# Side-chain replacements in a minibinder against a YhgA-like transposase

The target is a putative YhgA-like transposase from Klebsiella pneumoniae.

Target sequence: MYGAPPWKGRRIPPHDAVFKHLLSHRATARDFLDIHLPAPLRALCNLNTLRLESGSFIDDELRASHSDILYSLQTQAGEGYIYLLIEHQSSADRHMAFRLMRYAIAAMQRHLDKGHTQLPLVIPLLFYHGRVSPWPYPMCWLAGFADPDIARRIYGEDFPLIDITSTPDDEIMRTGAWRCWSCCRSIFASGI

Starting minibinder sequence: NEAVEMAFDRIRMLLRMKDQAFKDGDSAMLIALIGEFMRAMMLNDMLVEQAEAEEAENGEGGEQ

Folding the sequences together gives this model.
Amino acid sequence: MYGAPPWKGRRIPPHDAVFKHLLSHRATARDFLDIHLPAPLRALCNLNTLRLESGSFIDDELRASHSDILYSLQTQAGEGYIYLLIEHQSSADRHMAFRLMRYAIAAMQRHLDKGHTQLPLVIPLLFYHGRVSPWPYPMCWLAGFADPDIARRIYGEDFPLIDITSTPDDEIMRTGAWRCWSCCRSIFASGI
Amino acid sequence: NEAVEMAFDRIRMLLRMKDQAFKDGDSAMLIALIGEFMRAMMLNDMLVEQAEAEEAENGEGGEQ
């Protein structure tokens, strides 16, 4: 109090830590999600099966203003997850949807690392408590590209596969010119 | 700044209510407290930022 503003040195938890504590309580998280999940997503979820998972995916440099919570649950498509990112900062990140996508993929990878054979649904949520109101950026990660329609085609369709192992030796011979390495090996192995 | 002090006092009251609601298993109160914390913390942040801006202006001789 001696010439510093009174709020300096006060001992209250960071804002995101308070919300993490509240939402790490399973019954509270269940009721919160029952209220706030959009109806199409809530319909996918059996919120009575929520289970708090350990660990955090947050980048080290963001931990002062961010917390995350991962819940596993049963969904219409089997075991899935709800990933809750709790953010308190003075400015909104224009690429927050991409960040949420990265964390959702990390959760999918951890699910596979446990020995599961199918990718899980991961529903990422942003709990935003910041000064800019309302939230100013699109929550679709594709909106971050200069041409979202091109991005949708690249990432939403089959990636190209160049599979030289699927070209039969007889197709190589029909085209007349030659000469993949496989064809040469087949000829030599037969004693030609 | 008295407004900033009151804002911190409100947050401390909400923290006590949170601890009691956990002890009581009062999930409805815990949900209500999320909203109360959002409002109280937003107001507190705005008041602290305003007071810090006034301190910086005064410290730089912006009294003119």

Every structure and every change in binding described here is a prediction, not a measurement.

## The middle and end of helix 2

The first variant carries M46T in helix 2 of the binder, where M46 has no stable contact with the target. Predicted recognition of the target is intact, about level with the starting design. T46 makes no stable contact either, which probably explains the tolerance. The parent sequence, meaning the best design so far and the basis for the next variant, stays the same.

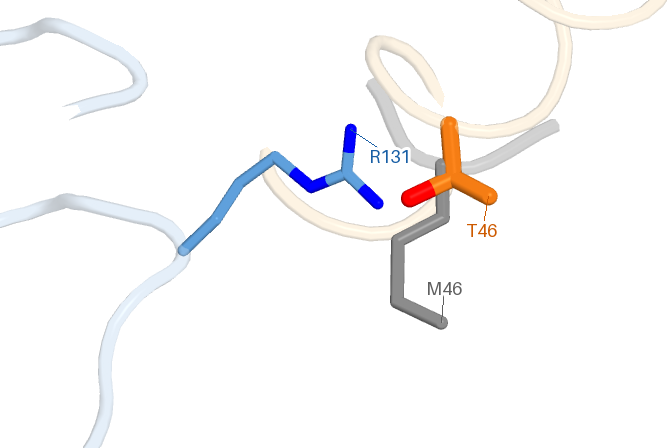
M46T is shown with target R131, with the old side chain in gray, the new one in orange and the target residue in blue. Throughout, dashed lines are the polar contacts of just the one model drawn; the text counts only contacts that most of the models share.

The next variant combines F37V, V48K and E55V along helix 2. In the parent sequence, F37 rests against target V18, F19 and L22, V48 touches target W7, and E55 forms a salt bridge with target K8. The combination is likely to be highly detrimental to binding and is not kept. No reliable bound structure emerges. Shrinking a hydrophobic side chain, introducing a charge and removing a salt bridge could each contribute, and their effects cannot be separated.

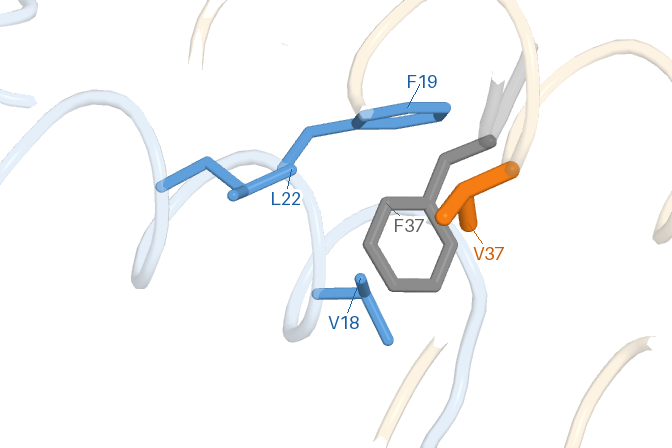
F37V is shown with target V18, F19 and L22.

Another variant joins F37A, at the same hydrophobic patch, to E5D in helix 1 and E49W in helix 2. Binder E5 and E49 form salt bridges with target R10 and R131, respectively. Binding is expected to decrease sharply, so the parent sequence stands. Again the binder cannot be placed with confidence. Both triple variants remove the F37 ring, which suggests that it matters, although neither isolates it.

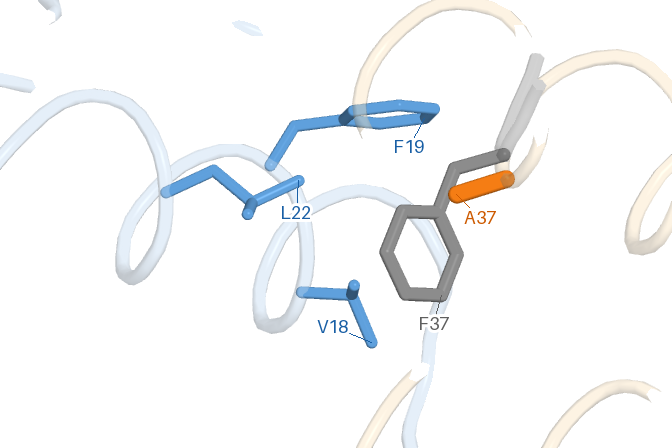
F37A is shown with target V18, F19 and L22.

M41F lies one helical turn beyond binder F37, where the methionine contacts target H15, V18 and F19. It is predicted to be an affinity-enhancing change and enters the parent sequence. F41 touches the same residues, so the likely advantage is fit: a broad, rigid ring may cover this patch better than a flexible chain. The gain comes despite the loss of hydrogen bonds between binder M38 and target H129, and between binder D45 and target H88.

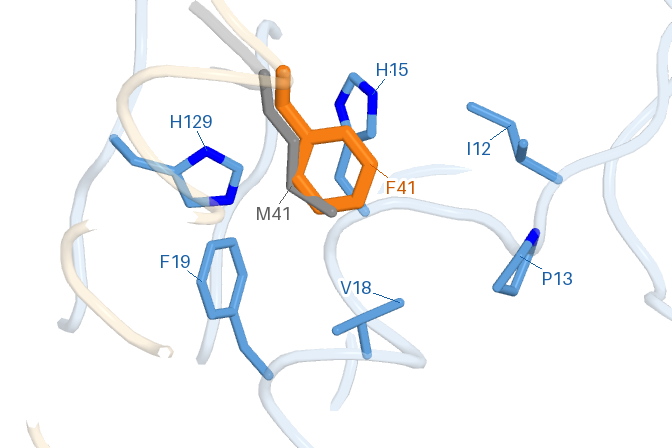
M41F is shown with target residues including H15, V18 and F19.

## Binder positions 22 and 41

F22S replaces a helix 1 ring that lies against target H21, L22 and H25. In this variant, predicted recognition of the target is far poorer, and the replacement is dropped. S22 only grazes target H21. Elsewhere, binder M38 regains its backbone hydrogen bond with target H129, while binder E52 loses a hydrogen bond to target W7. Serine is probably too small to cover the surface that the ring occupies.

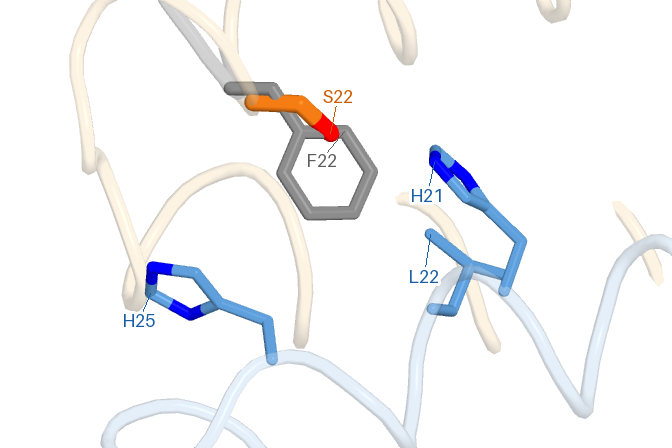
F22S is shown with target H21, L22 and H25.

F41Y adds a hydroxyl to the helix 2 ring that contacts target H15, V18 and F19. Relative to the parent sequence, it is likely detrimental to binding, so F41 stays. Y41 hydrogen-bonds to the backbone of target P13 and touches target P14, H15 and V18, but no longer F19. Binder E52 also loses contact with target W7. The ring appears to shift to accommodate its hydroxyl, and a new hydrogen bond need not repay lost hydrophobic packing.

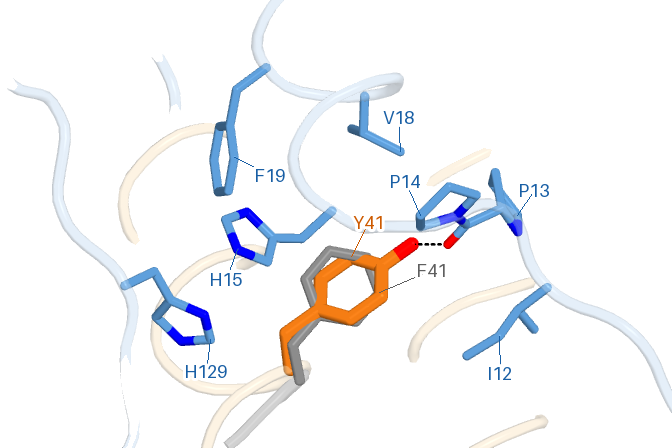
F41Y is shown with target residues including P13, P14, H15, V18 and F19.

F41N puts a small polar amide in place of the same ring, facing target H15, V18 and F19. Binding is expected to fall far below that of the parent sequence, which is retained. The modelled complex is too uncertain to assign contacts. With phenylalanine ahead of methionine, tyrosine and asparagine, this site seems to prefer a large, wholly nonpolar ring.

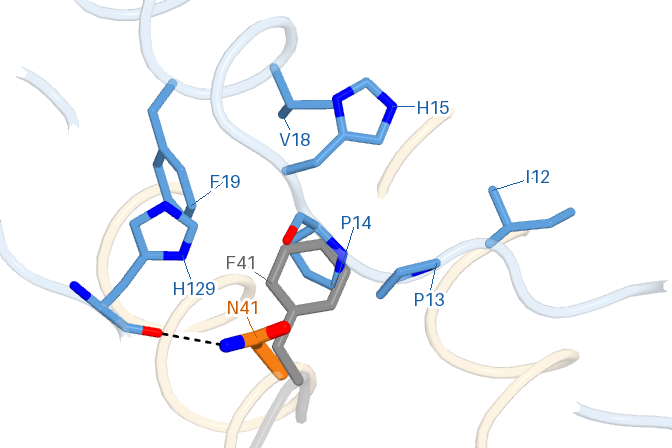
F41N is shown with target residues including H15, V18 and F19.

## The start of helix 2

I31L changes a binder residue that sits against target T28, D31 and F32. The replacement is computed to enhance affinity and is carried forward. L31 keeps target D31 and F32 but leaves T28, and the distant salt bridge between binder E55 and target K8 disappears. These contacts do not explain the gain. One possibility is that leucine, which branches farther from the backbone than isoleucine, sits more comfortably in a helix.

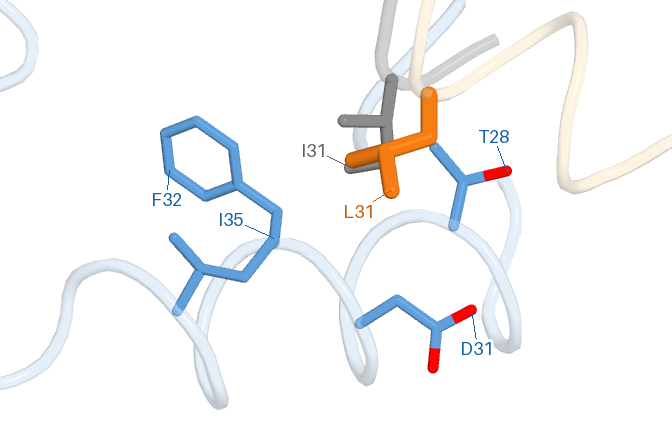
I31L is shown with target T28, D31, F32 and I35.

One turn earlier, S27Y replaces a serine that touches target A27 in the parent sequence. Predicted recognition is much poorer, and S27 is retained. Y27 reaches target H25 as well as A27, while binder M38 gains contact with target H129 and binder D45 hydrogen-bonds to target H88. The added contacts do not account for the decline, though a bulky ring may disturb how this end of the helix settles against the target.

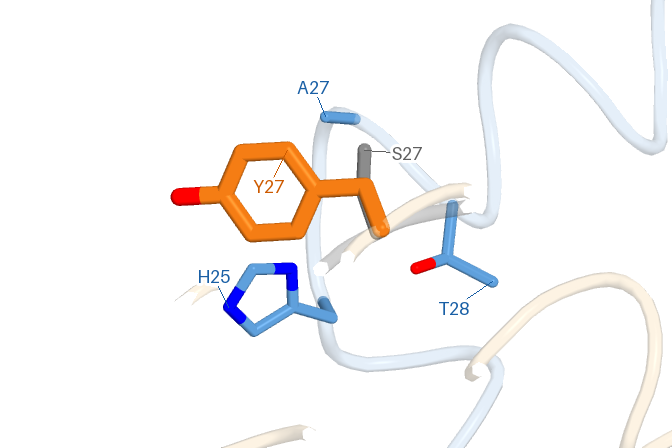
S27Y is shown with target H25, A27 and T28.

## The start of helix 1

E5M removes a charge near the binder's amino terminus. Although E5 pairs with target R10 in the starting design, it has no persistent contact in the current parent sequence. The replacement is likely neutral for binding and is not adopted. M5 rests against target P6, but this contact with a loop apparently adds little.

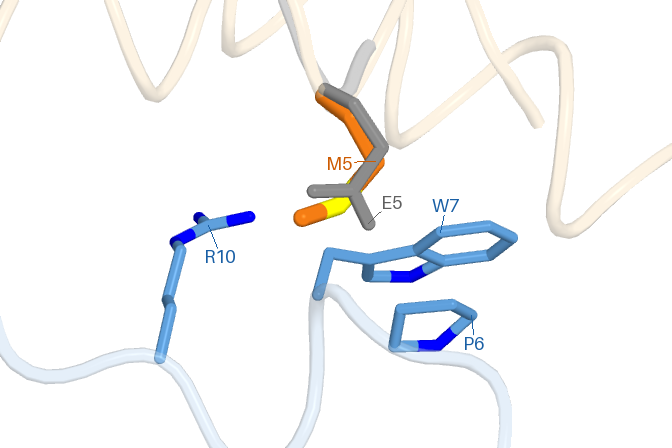
E5M is shown with target P6, W7 and R10.

V4I enlarges the neighboring binder residue, which contacts target W7. Binding is expected to stay level with the parent sequence, so V4 remains. I4 touches the same tryptophan, and binder E55 now does so too. Valine probably already supplies what packing this position can usefully offer.

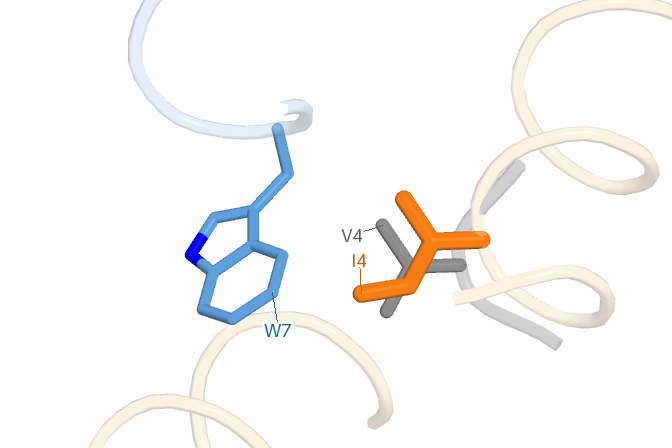
V4I is shown with target W7.

## Binder position 38 and the surfaces near target R10 and H25

M38N places a shorter, polar side chain in helix 2, where methionine lies against target F19 and F127. It is predicted to be an affinity-neutral change, and the parent sequence is unchanged. N38 only brushes target F19 and H129. The methionine's packing therefore seems dispensable, a reminder that a hydrophobic contact can be present without contributing much.

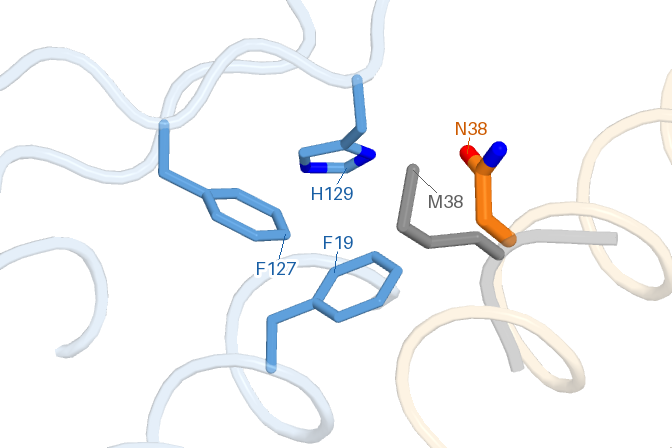
M38N is shown with target F19, F127 and H129.

The next variant combines R12D in helix 1, G25D in the loop between the helices and M38S in helix 2. Binder R12 sits near the like charge of target R10, G25 has no stable contact, and M38 touches target F19 and F127. Predicted recognition is better, and all three replacements enter the parent sequence.

D12 now forms a salt bridge with target R10, D25 hydrogen-bonds to target H25, and S38 makes only slight contact with target F19. Elsewhere, binder D9 pairs with target R10, binder F41 reaches target I12, and binder E55 recovers its salt bridge with target K8. Turning repulsion into attraction is a plausible reason for the gain, as is the new hydrogen bond from the loop, but no single replacement can be given the credit.

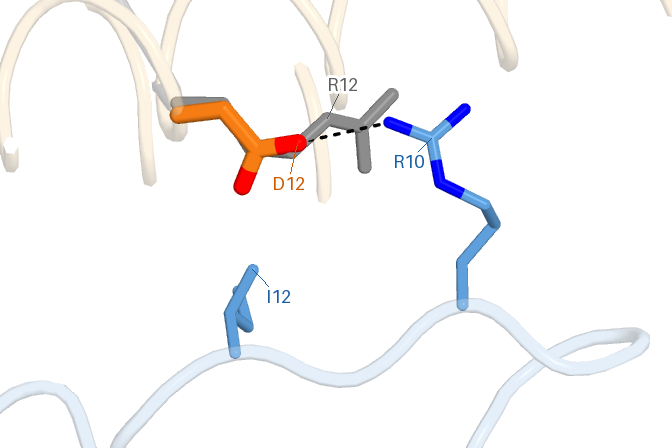
R12D is shown with target R10 and I12.

F22Y adds a hydroxyl to the helix 1 ring, which now contacts target H21 and H25. Relative to the parent sequence, it is likely neutral for binding, and F22 stays. Y22 keeps both contacts and adds hydrogen bonding to the backbone of those residues. Read alongside F22S, this suggests that the ring provides the useful interaction. The hydrogen bonds may only offset the cost of taking the hydroxyl out of water.

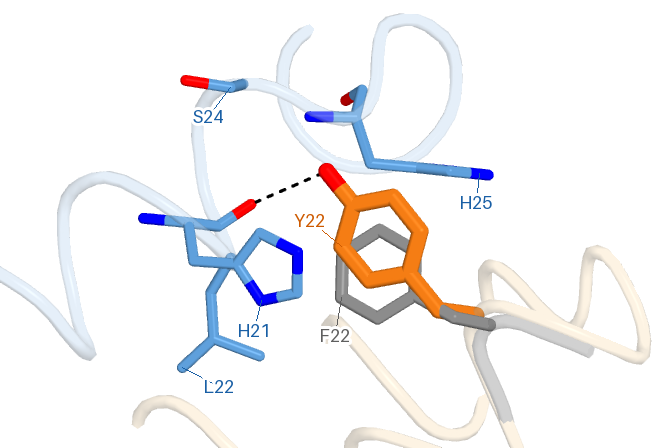
F22Y is shown with target H21, L22, S24 and H25.

S38W puts a large aromatic side chain where serine scarcely reaches target F19. Binding is expected to hold level, and S38 is kept. W38 lies against target F19 and H129, and binder M42 gains contact with target R131. Since neither M38N nor S38W moves the prediction appreciably, position 38 seems to accept very different sizes and polarities.

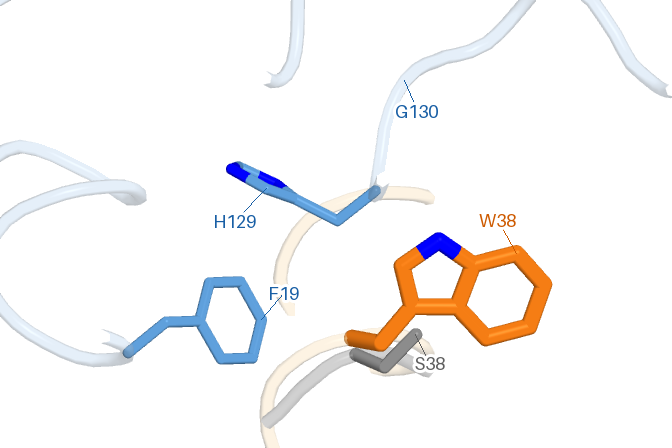
S38W is shown with target F19, H129 and G130.

## Side chains facing target W7, H15 and L22

F8Y in helix 1 comes together with L30T and D45W in helix 2. Binder F8 contacts target W7, R10 and I12, binder L30 contacts target L22, H25 and T28, and binder D45 hydrogen-bonds to target H15. The combination is predicted to reduce affinity and is set aside. Y8 keeps the same partners, T30 loses target H25, and W45 trades the hydrogen bond for packing against target R131. Binder F22 also regains target L22. The losses at positions 30 and 45 are plausible causes, but a cost from the Y8 hydroxyl cannot be excluded.

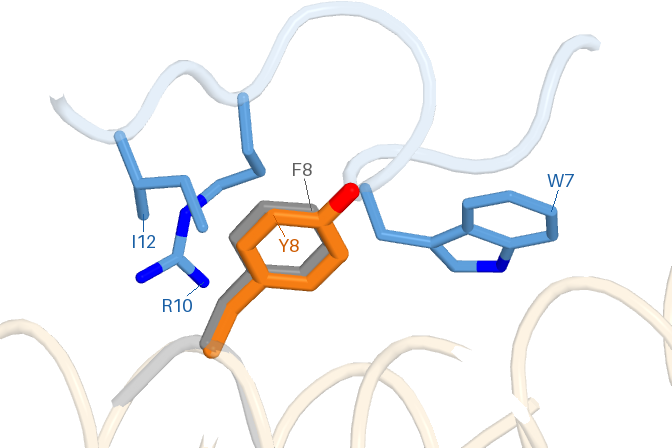
F8Y is shown with target W7, R10 and I12.

L33W enlarges a helix 2 residue that makes only glancing contact with target L22. Predicted recognition is far poorer, and L33 stays. W33 presses against target V18 and L22, and binder F8, L15 and S27 gain contacts with target R11, V18 and T28, respectively. However, binder I34 loses target L23, binder F37 loses target L22, and binder F41 loses target V18. The tryptophan probably acts as a wedge, making its own contacts at the expense of the hydrophobic row beside it.

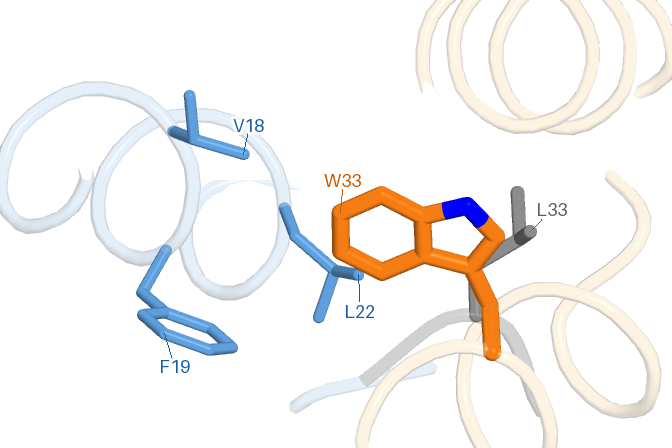
L33W is shown with target V18, F19 and L22.

## The interface as a whole

The best design overall carries R12D, G25D, I31L, M38S and M41F. It is predicted to bind far better than the starting design, and its interface is modelled with confidence.

Final minibinder sequence: NEAVEMAFDRIDMLLRMKDQAFKDDDSAMLLALIGEFSRAFMLNDMLVEQAEAEEAENGEGGEQ

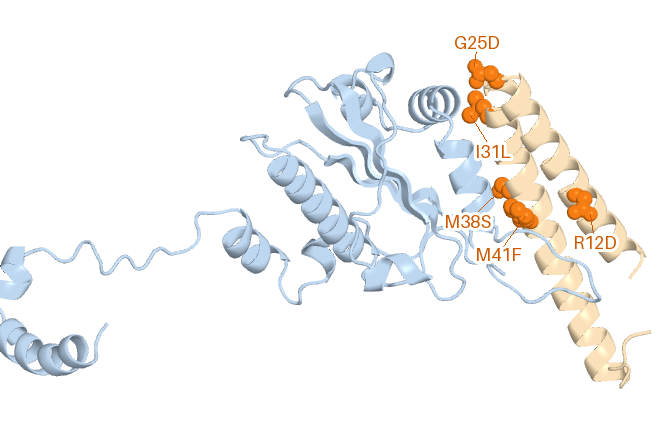
The final complex is shown with the target in pale blue, the binder in pale orange and the side chains that differ from the start as orange spheres.

The predictions favor a hydrophobic row on binder helix 2, made of I34, F37 and F41, covering the target patch around V18, F19 and L22. Phenylalanine is the best residue tried at position 41, while the case for F37 rests on combined replacements and that for I34 on contacts alone. Nearby, leucine is preferred to isoleucine at binder position 31, against target D31 and F32. Binder position 22 does best with an aromatic ring, either phenylalanine or tyrosine, against target H21 and H25.

Around this core, the favored design lays binder F8 against target W7, R10 and I12, offers acidic side chains to target K8, R10 and R131, and places binder D25 by target H25, although the separate worth of these contacts is unresolved. Binder positions 4, 5, 38 and 46 tolerate the single replacements tried, with no clear benefit. The predictions disfavor polar groups at position 41, small side chains at 22 and probably 37, and bulky rings at 27 or 33, even when those rings add contacts of their own.